Target, the TnpV protein from Eubacteriales: MEKYDENENLKKEYYDESNGLWYKLKGDYYYPMIAVPKQEKISLGKYGRARLNYIKQHKKYLYTELMMTGTLNQHLAEIDKTANQIVNEIVCEMARKENVPIHYDGKMNQLEWVGLMNNYKNCAKEIIYSESIYY

Starting binder, a nanobody of 121 residues: QVQLVESGGGLVQAGGSLRLSCTASGYTFRILRRAWYRQAPGKERELVAAINRLGGIEYADSVKGRFTISRDNTKNTVSLQMDSLKPEDTAVYYCNARVFNPDKAGVSDFWGQGTQVTVSS

Predicted complex (target, then binder):
């Protein structure tokens, strides 16, 4: 019998092939060893927080699934990483089209350069929110 | 700037399955969203499924639970697995990419040539 060792004593742990779960003896009863995966703690940027707020309000099944699988923080971290990458790509493409250097090089007025780069960043942010985060 | 090539269409009996594939080339780093649309004779083109770069997925109500969109970023390929097909799914299916367009400071759509899916009774 899978629950008993060679000395007729109850095993502290056994595997039930019919359902694929390990069971652990606690007192007189076996309980399935179902661990809720531990979520990795991370610092969230603005895109991850915006995504979190969105899925909590509008994608409740997705939010619950991510919580139950312990992958919510990983998802939000990937959102932050990918959104920042896309924003940077868009900013670079806009600057390249207008012949604006992506790093200040002293050839134009510095306040003008900062203003242009801020405008490109704001445009990129609008795009990433409308096309990617709010889905 | 972005070229899209569809494959996988054809004739199938009701209840059957097909898998459509769409491979992107060109300035693929500008792609923000990949989608499948379909157009039946006499009807407007309608969204079937979409997936964005952040992994957000959208399905038309008529295909939820039967169709699955997925992507392979290493091959720049988006697939549509179509199960439990019905005669009403008969249409030309178009691959779509929504792309950042620096000339407009906005987005533009690119389309494949379309692939016919026919579901017989």
């Amino acid at each position: 019998m899978e629950k008993y060792d060679e000395n007729e004593n109850l095993k502290k742990e056994y595997y039930d092939e019919s359902n694929g779960l390990w069971y652990k003896l606690k007192g007189d009863y076996y309980y399935p060893m179902i661990a809720v995966p531990k979520q990795e703690k991370i610092s969230l940027g603005k895109y991850g927080r915006a995504r979190l707020n969105y899925i909590k309000q509008h994608k409740k099944y997705l939010y619950t699934e991510l919580m139950m699988t312990g992958t919510l923080n990983q998802h939000l971290a990937e959102i932050d990483k990918t959104a920042n990458q896309i924003v940077n790509e868009i900013v670079c493409e806009m600057a390249r089209k207008e012949n604006v250097p992506i790093h200040y090089d002293g050839k134009m007025n510095q306040l003008e350069w900062v203003g242009l780069m801020n405008n490109y960043k704001n445009c990129a942010k609008e795009i990433i929110y409308s096309e990617s985060i709010y889905y | 700037q972005v070229q899209l090539v569809e494959s996988g269409g054809g004739l199938v009996q009701a209840g059957g399955s097909l898998r459509l594939s769409c491979t992107a080339s060109g300035y693929t780093f500008r792609i923000l969203r990949r989608a499948w649309y379909r157009q039946a004779p006499g009807k407007e083109r309608e969204l079937v499924a979409a997936i964005n770069r952040l992994g957000g997925i959208e399905y038309a109500d008529s295909v939820k639970g039967r169709f699955t969109i997925s992507r392979d970023n290493t091959k720049n390929t988006v697939s549509l697995q179509m199960d439990s097909l019905k005669p009403e799914d008969t249409a030309v299916y178009y691959c779509n990419a929504r792309v950042f367009n620096p000339d407009k400071a906005g987005v533009s759509d690119f389309w494949g040539q379309g692939t016919q899916v026919t579901v017989s009774s």

The site was mostly helical. It included nonpolar target residues such as Ile79, Ile86, Ile90, Met94 and Ile127, the acidic Glu89, Glu93 and Glu131, and loop residues Lys59, Tyr134 and Tyr135. Both chains are numbered sequentially, without an antibody numbering scheme. All structures and binding effects described here were computed, not measured in a laboratory.

At the start, the binder's CDR1 met Glu93 through Phe29 and Arg30. In CDR2, Asn52 hydrogen-bonded to the target's Ser132 backbone, Arg53 paired with Glu89, and Leu54 lay against the surface around Ile79 and Ile133. In CDR3, Arg98 paired with the target's Glu131 and Phe100 covered the patch around Ile90. Each variant was compared with the baseline, the best design up to that point.

The first variant, E58R with D103E, was predicted to be beneficial and became the baseline. In CDR2, Glu58 had only grazed the target's Tyr135, whereas arginine lay against that ring and hydrogen-bonded to the Tyr134 backbone. The binder's Asn52 also gained contact with Tyr135. In CDR3, Glu103 had less contact with the target's Lys97 than aspartate had, so the contacts pointed to position 58 as the likelier source of the gain.

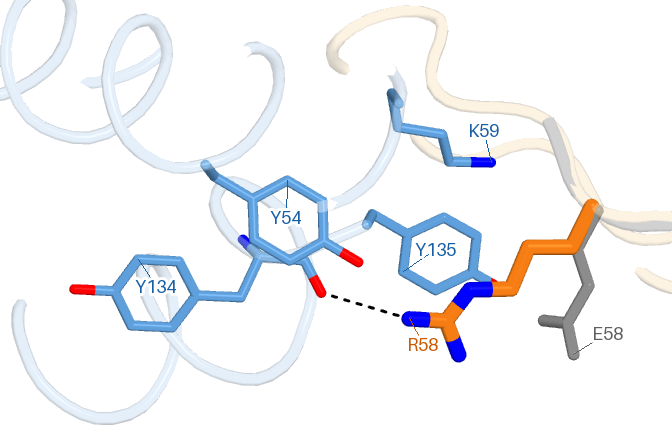
E58R near the target's Lys59, Tyr134 and Tyr135, with the old side chain gray, the new one orange and target residues blue. Only one of the repeated predictions is pictured each time, with dashes for its possible hydrogen bonds; only those that persist from model to model count as bonds in the text.

L32N with R58K was less likely to bind, by the model. In CDR1, position 32 traded nonpolar contact with the target's Glu131 for a hydrogen bond to Ser132. Lys58 stayed against Tyr135 but lacked arginine's bond to Tyr134, and the binder's Phe100 lost contact with Glu93. The new polar contact apparently did not make up for these losses.

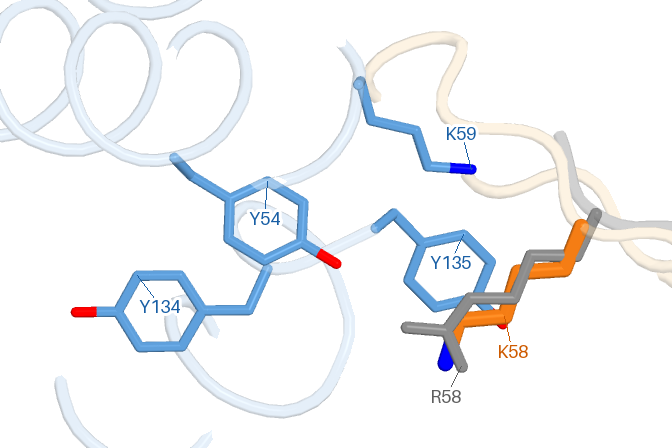
R58K beside the target's Lys59, Tyr134 and Tyr135.

Pairing G56I with R58K was predicted to be neutral, and the baseline stood. In CDR2, isoleucine reached the target's Arg51, Ile79 and Tyr135, where glycine had offered almost nothing. Lys58 again lacked the Tyr134 bond and sat near the like charge of the target's Lys59. Added burial may have offset those costs.

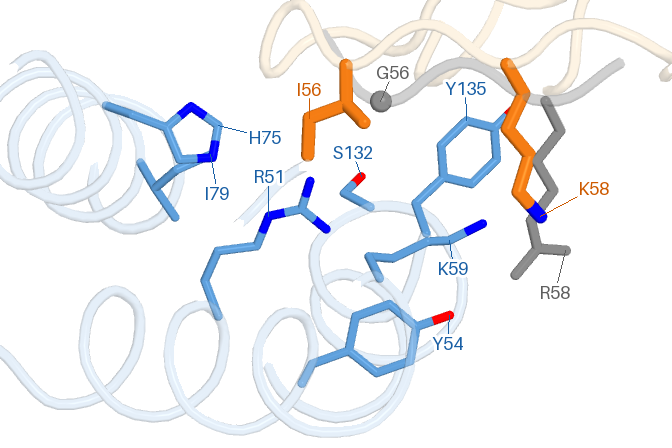
G56I and R58K among the target's Arg51, Lys59, Ile79 and Tyr135.

L32I with P102I was predicted to destabilize the complex strongly. Ile32 met the target's Glu131 as leucine had, and Ile102 in CDR3 made fuller contact than proline, reaching Glu93, Met94 and Lys97. The contacts did not explain the loss. Proline restricts the backbone, so its removal may have loosened the loop.

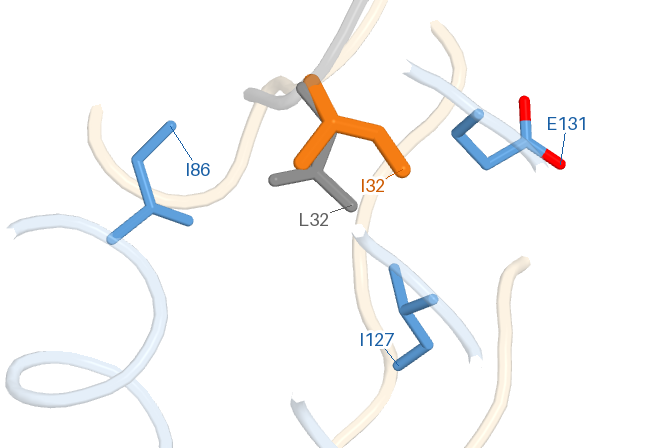
L32I near the target's Ile86, Ile127 and Glu131.

F100I with P102V was also predicted to be strongly deleterious. The binder's Phe100 had spanned the target's Ile90, Glu93, Met94 and Ile127, but isoleucine retained only Ile90. Val102 picked up Glu93 and Met94, while the binder's Phe29 lost Glu93. A branched side chain probably could not cover this broad, largely nonpolar patch as a flat ring did.

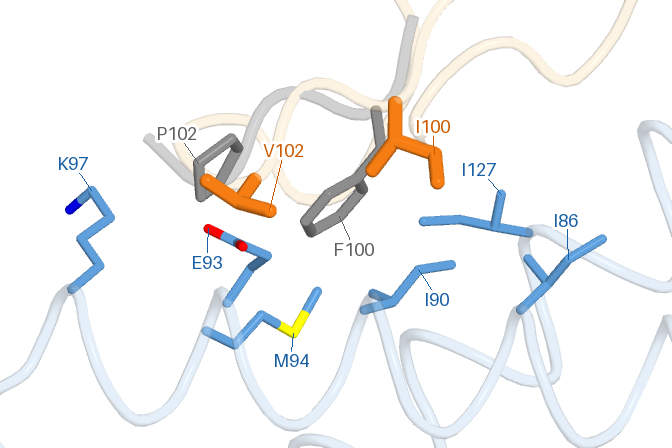
F100I and P102V facing the target's Ile90, Glu93, Met94 and Ile127.

With F29L and R98Y, the nanobody was far less likely to bind, by the model. Phe29 had rested against the target's Glu93, and Arg98 had formed a salt bridge with Glu131, which neutral tyrosine cannot do. The variant could not be placed reliably on the target, so its contacts were unknown.

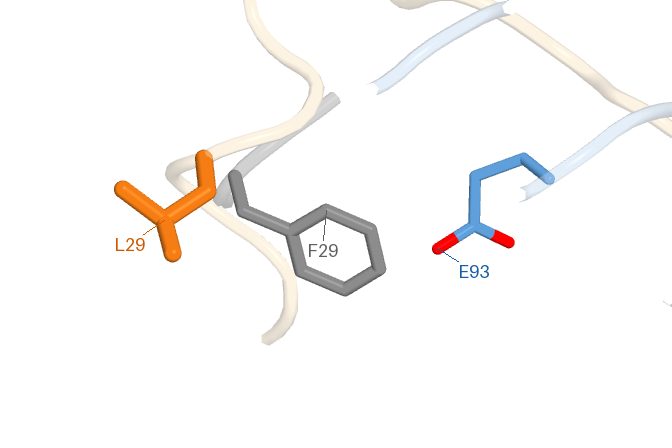
F29L beside the target's Glu93.

R58Q with V107M left predicted binding essentially unchanged and was not kept. Gln58 remained against the target's Tyr135 without bonding to Tyr134, and Met107 in CDR3 touched Glu131 as valine had. This suggested that neither the Tyr134 bond nor a positive charge at position 58 was essential.

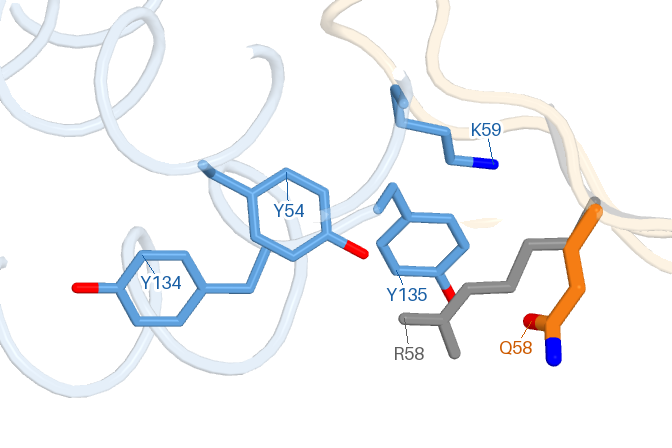
R58Q near the target's Lys59, Tyr134 and Tyr135.

The double tryptophan variant, N52W with R58W, was predicted to be highly destabilizing. Trp52 gave up asparagine's hold on the target's Ser132 for contacts with Glu131 and Tyr135, including a bond to the Glu131 backbone. Trp58 found no stable contact, and the binder's Arg33 lost Tyr135. The bulky rings probably fitted poorly around the end of the target chain.

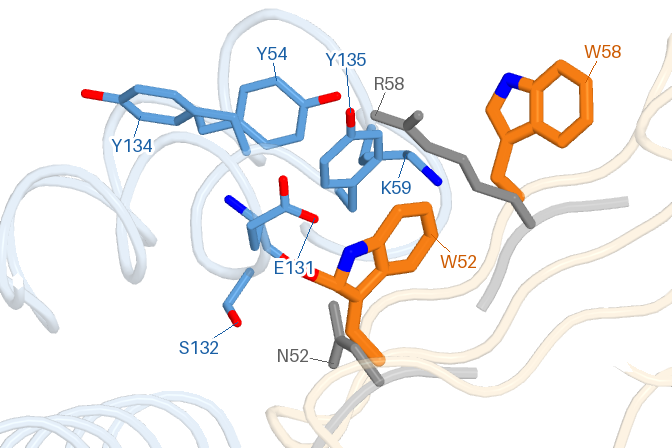
N52W and R58W around the target's Glu131, Ser132, Tyr134 and Tyr135.

R30S with I57D was predicted to stabilize the complex, and both mutations entered the baseline. Arg30 had formed a salt bridge with the target's Glu93. Serine instead hydrogen-bonded to Glu89 and Glu93, with its backbone also bonding to Glu93. A short polar side chain can supply such bonds with little loss of flexibility. In CDR2, Asp57 kept isoleucine's backbone bond to the target's Lys59 and brought a complementary charge nearby. The binder's Asn52 added a bond to the Glu131 backbone. Either mutation could have driven the gain.

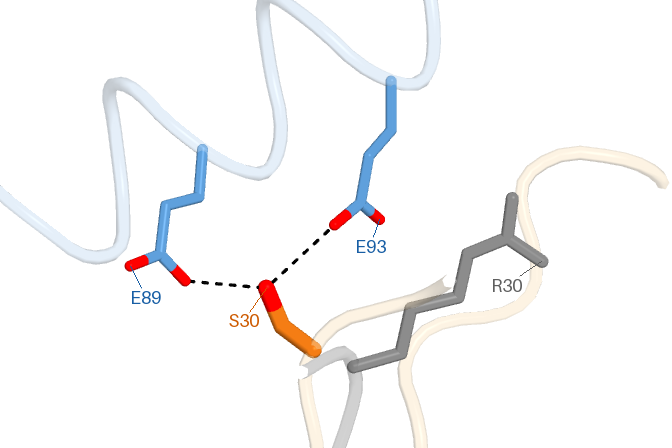
R30S beside the target's Glu89 and Glu93.

L54A with P102D was predicted to be deleterious. Leu54 had contacted the target's Ile79, Thr82, Ala83, Ser132 and Ile133, of which alanine reached only Thr82. Asp102 still touched Lys97 but put a negative charge near the target's Glu93. Both the underfilled surface and the repulsion were plausible causes.

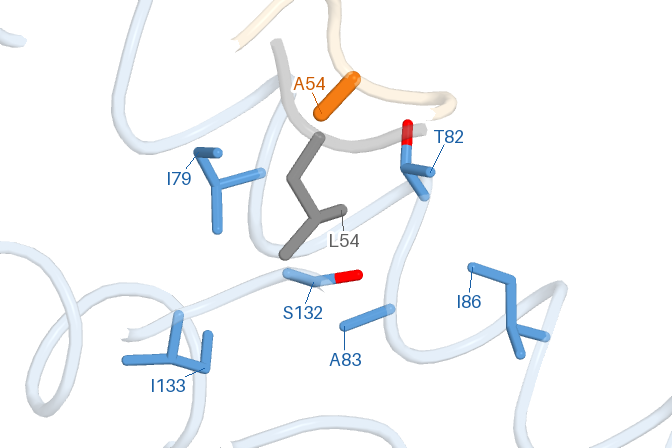
L54A facing the target's Ile79, Thr82, Ala83, Ser132 and Ile133.

For L54F with R98Y, the model gave a much lower likelihood of binding. Phe54 extended to the target's Ile86, Ile128 and Glu131 but left Ile133. Tyr98 lay against Glu131 without a salt bridge, although the binder's Arg33 formed one instead. The binder's Asn52 lost its close fit against Ser132 and Asp57 its bond to Lys59, suggesting that CDR2 had shifted.

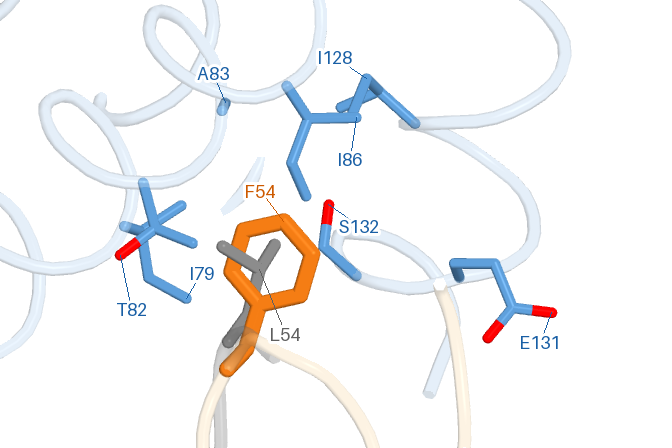
L54F among the target's Ile79, Thr82, Ile86, Ile128 and Ser132.

N52I with L54F carried a large predicted penalty as well. Ile52, unable to hydrogen-bond through its side chain, lost the bonds to the target's Glu131 and Ser132 backbone and kept only Tyr135. Phe54 again left Ile133, and the binder's Asp57 and Arg58 lost their bonds to Lys59 and Tyr134. In both Phe54 variants, wider contact at that position came with losses elsewhere in CDR2.

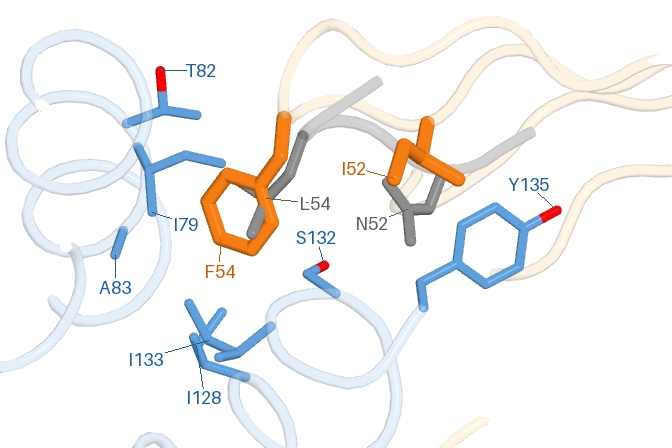
L54F and N52I near the target's Ile79, Ser132, Ile133 and Tyr135.

L54Y with F100V was predicted to destabilize the complex severely. Tyr54 hydrogen-bonded to the target's Thr82 and reached Glu78, but lost Ala83 and Ile133. Val100, like isoleucine before it, touched only Ile90. A new salt bridge between the binder's Glu103 and the target's Lys97 apparently could not compensate for the poorer nonpolar fit.

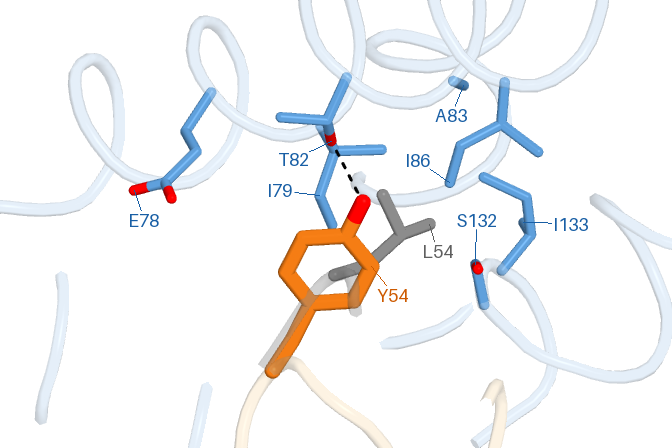
L54Y near the target's Glu78, Ile79, Thr82 and Ser132.

R98N with F100S made binding far less likely, by the model. The mutations removed the charge that paired with the target's Glu131 and the ring that covered Ile90, Met94 and Ile127. No dependable binding arrangement emerged, consistent with small polar residues being unable to do these jobs.

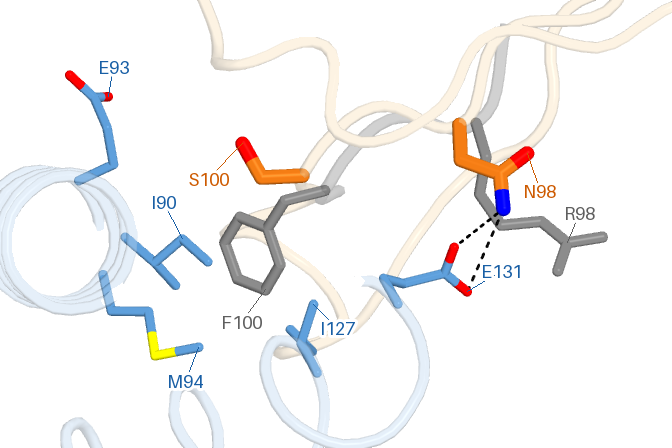
F100S and R98N with the target's Ile90, Met94, Ile127 and Glu131.

F29W with G106Y was predicted to be beneficial and gave a new baseline. Trp29 only brushed the target's Glu93, making less contact than phenylalanine, and Tyr106 in CDR3 was as marginal to Ile127 as glycine had been. Their own contacts therefore did not explain the gain. Elsewhere, the binder's Arg33 gained a salt bridge with Glu131, Leu32 met Glu131 and Pro102 met Glu93, while Arg58 lost its Tyr134 bond. The larger side chains may have acted indirectly by shaping the loops.

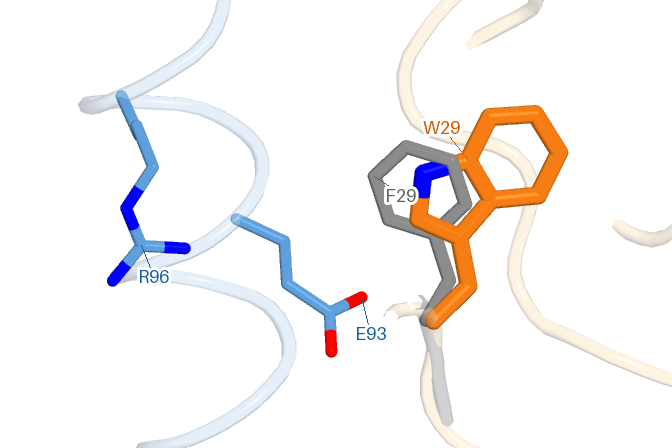
F29W near the target's Glu93 and Arg96.

The model predicted N52R with D57T to be markedly deleterious. Arg52 bonded to the target's Glu131 backbone and touched Tyr135, but gave up Ser132. Asp57 had held the target's Lys59 by both a backbone bond and a salt bridge in this baseline, and threonine kept neither. The binder's Arg33 also lost Glu131 and Tyr135. As with tryptophan and isoleucine, replacing Asn52 cost the Ser132 bond, which suggested that a small amide suited this spot.

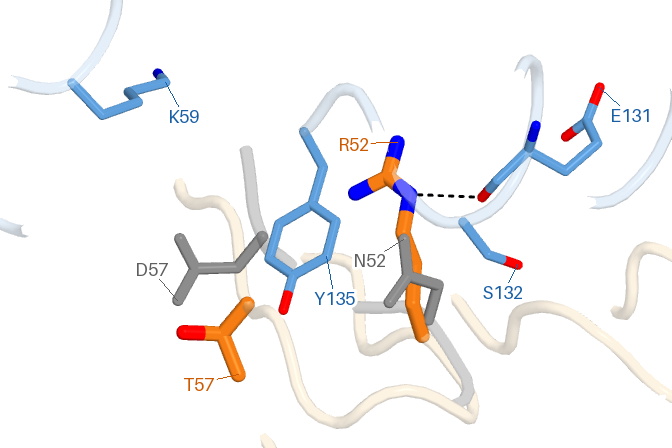
N52R and D57T near the target's Lys59, Glu131, Ser132 and Tyr135.

R33T with A50T was predicted to destabilize the complex greatly. In CDR1, Arg33 had paired with the target's Glu131 while both resting on and hydrogen-bonding to Tyr135. Threonine managed only a hydrogen bond to Glu131. Thr50 in CDR2 preserved alanine's contact with Tyr135, but the binder's Asp57 lost its salt bridge with Lys59. Losing arginine's reach and charge seemed the likelier cause, though it was not tested alone.

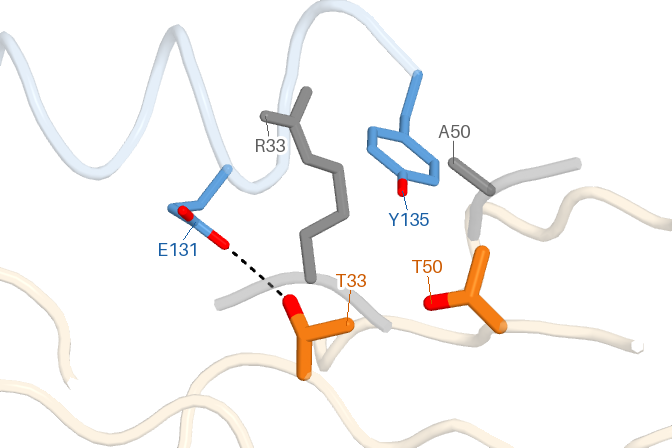
R33T and A50T beside the target's Glu131 and Tyr135.

S30G with F100M was much less likely to bind, by the model. Glycine lacked the hydroxyl that Ser30 had offered to the target's Glu89 and Glu93, and flexible methionine replaced the rigid ring over the Ile90 patch. The resulting complex was too uncertain for contacts to be assigned.

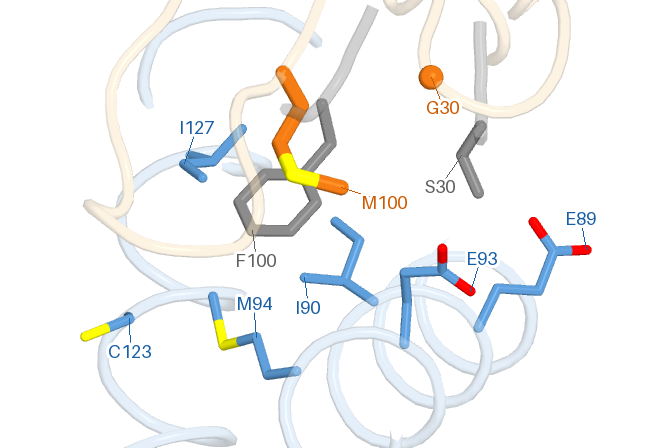
F100M and S30G near the target's Glu89, Ile90, Glu93, Met94 and Ile127.

The best design overall carried F29W, R30S, I57D, E58R, D103E and G106Y. It was predicted to be far more likely to bind than the starting nanobody, and its interface was modelled with confidence.

Its sequence: QVQLVESGGGLVQAGGSLRLSCTASGYTWSILRRAWYRQAPGKERELVAAINRLGGDRYADSVKGRFTISRDNTKNTVSLQMDSLKPEDTAVYYCNARVFNPEKAYVSDFWGQGTQVTVSS

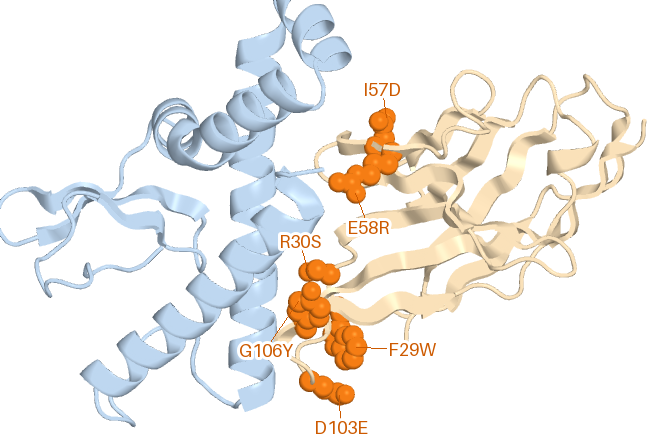
The final complex, with the target pale blue, the binder pale orange and side chains that differ from the start as orange spheres.

Because mutations came in pairs, the preferences at individual positions remain inferences. For the target's nonpolar surfaces, the predictions favored a binder with phenylalanine at 100, over Ile90, Met94 and Ile127, and leucine at 54, against Ile79, Thr82 and Ile133. For its acidic residues, they favored arginines at 33 and 98 facing Glu131, Arg53 retained beside Glu89, and a small hydrogen-bond donor at 30 for Glu89 and Glu93. They also favored asparagine at 52 for the target's Ser132 backbone, aspartate at 57 for Lys59, and a long polar side chain at 58, such as arginine or glutamine, along Tyr135. Large aromatics at binder positions 29 and 106 were favored together, despite little direct contact.

The predictions argued against smaller or nonaromatic residues at binder position 100, alanine or aromatic rings at 54, bulky or nonpolar residues at 52, and removal of the positive charge at 33 or 98. They also disfavored replacing Pro102, including with an acid near the target's Glu93. Extra contact at a mutated residue often accompanied a worse prediction, so the model favored changes that left these central interactions intact.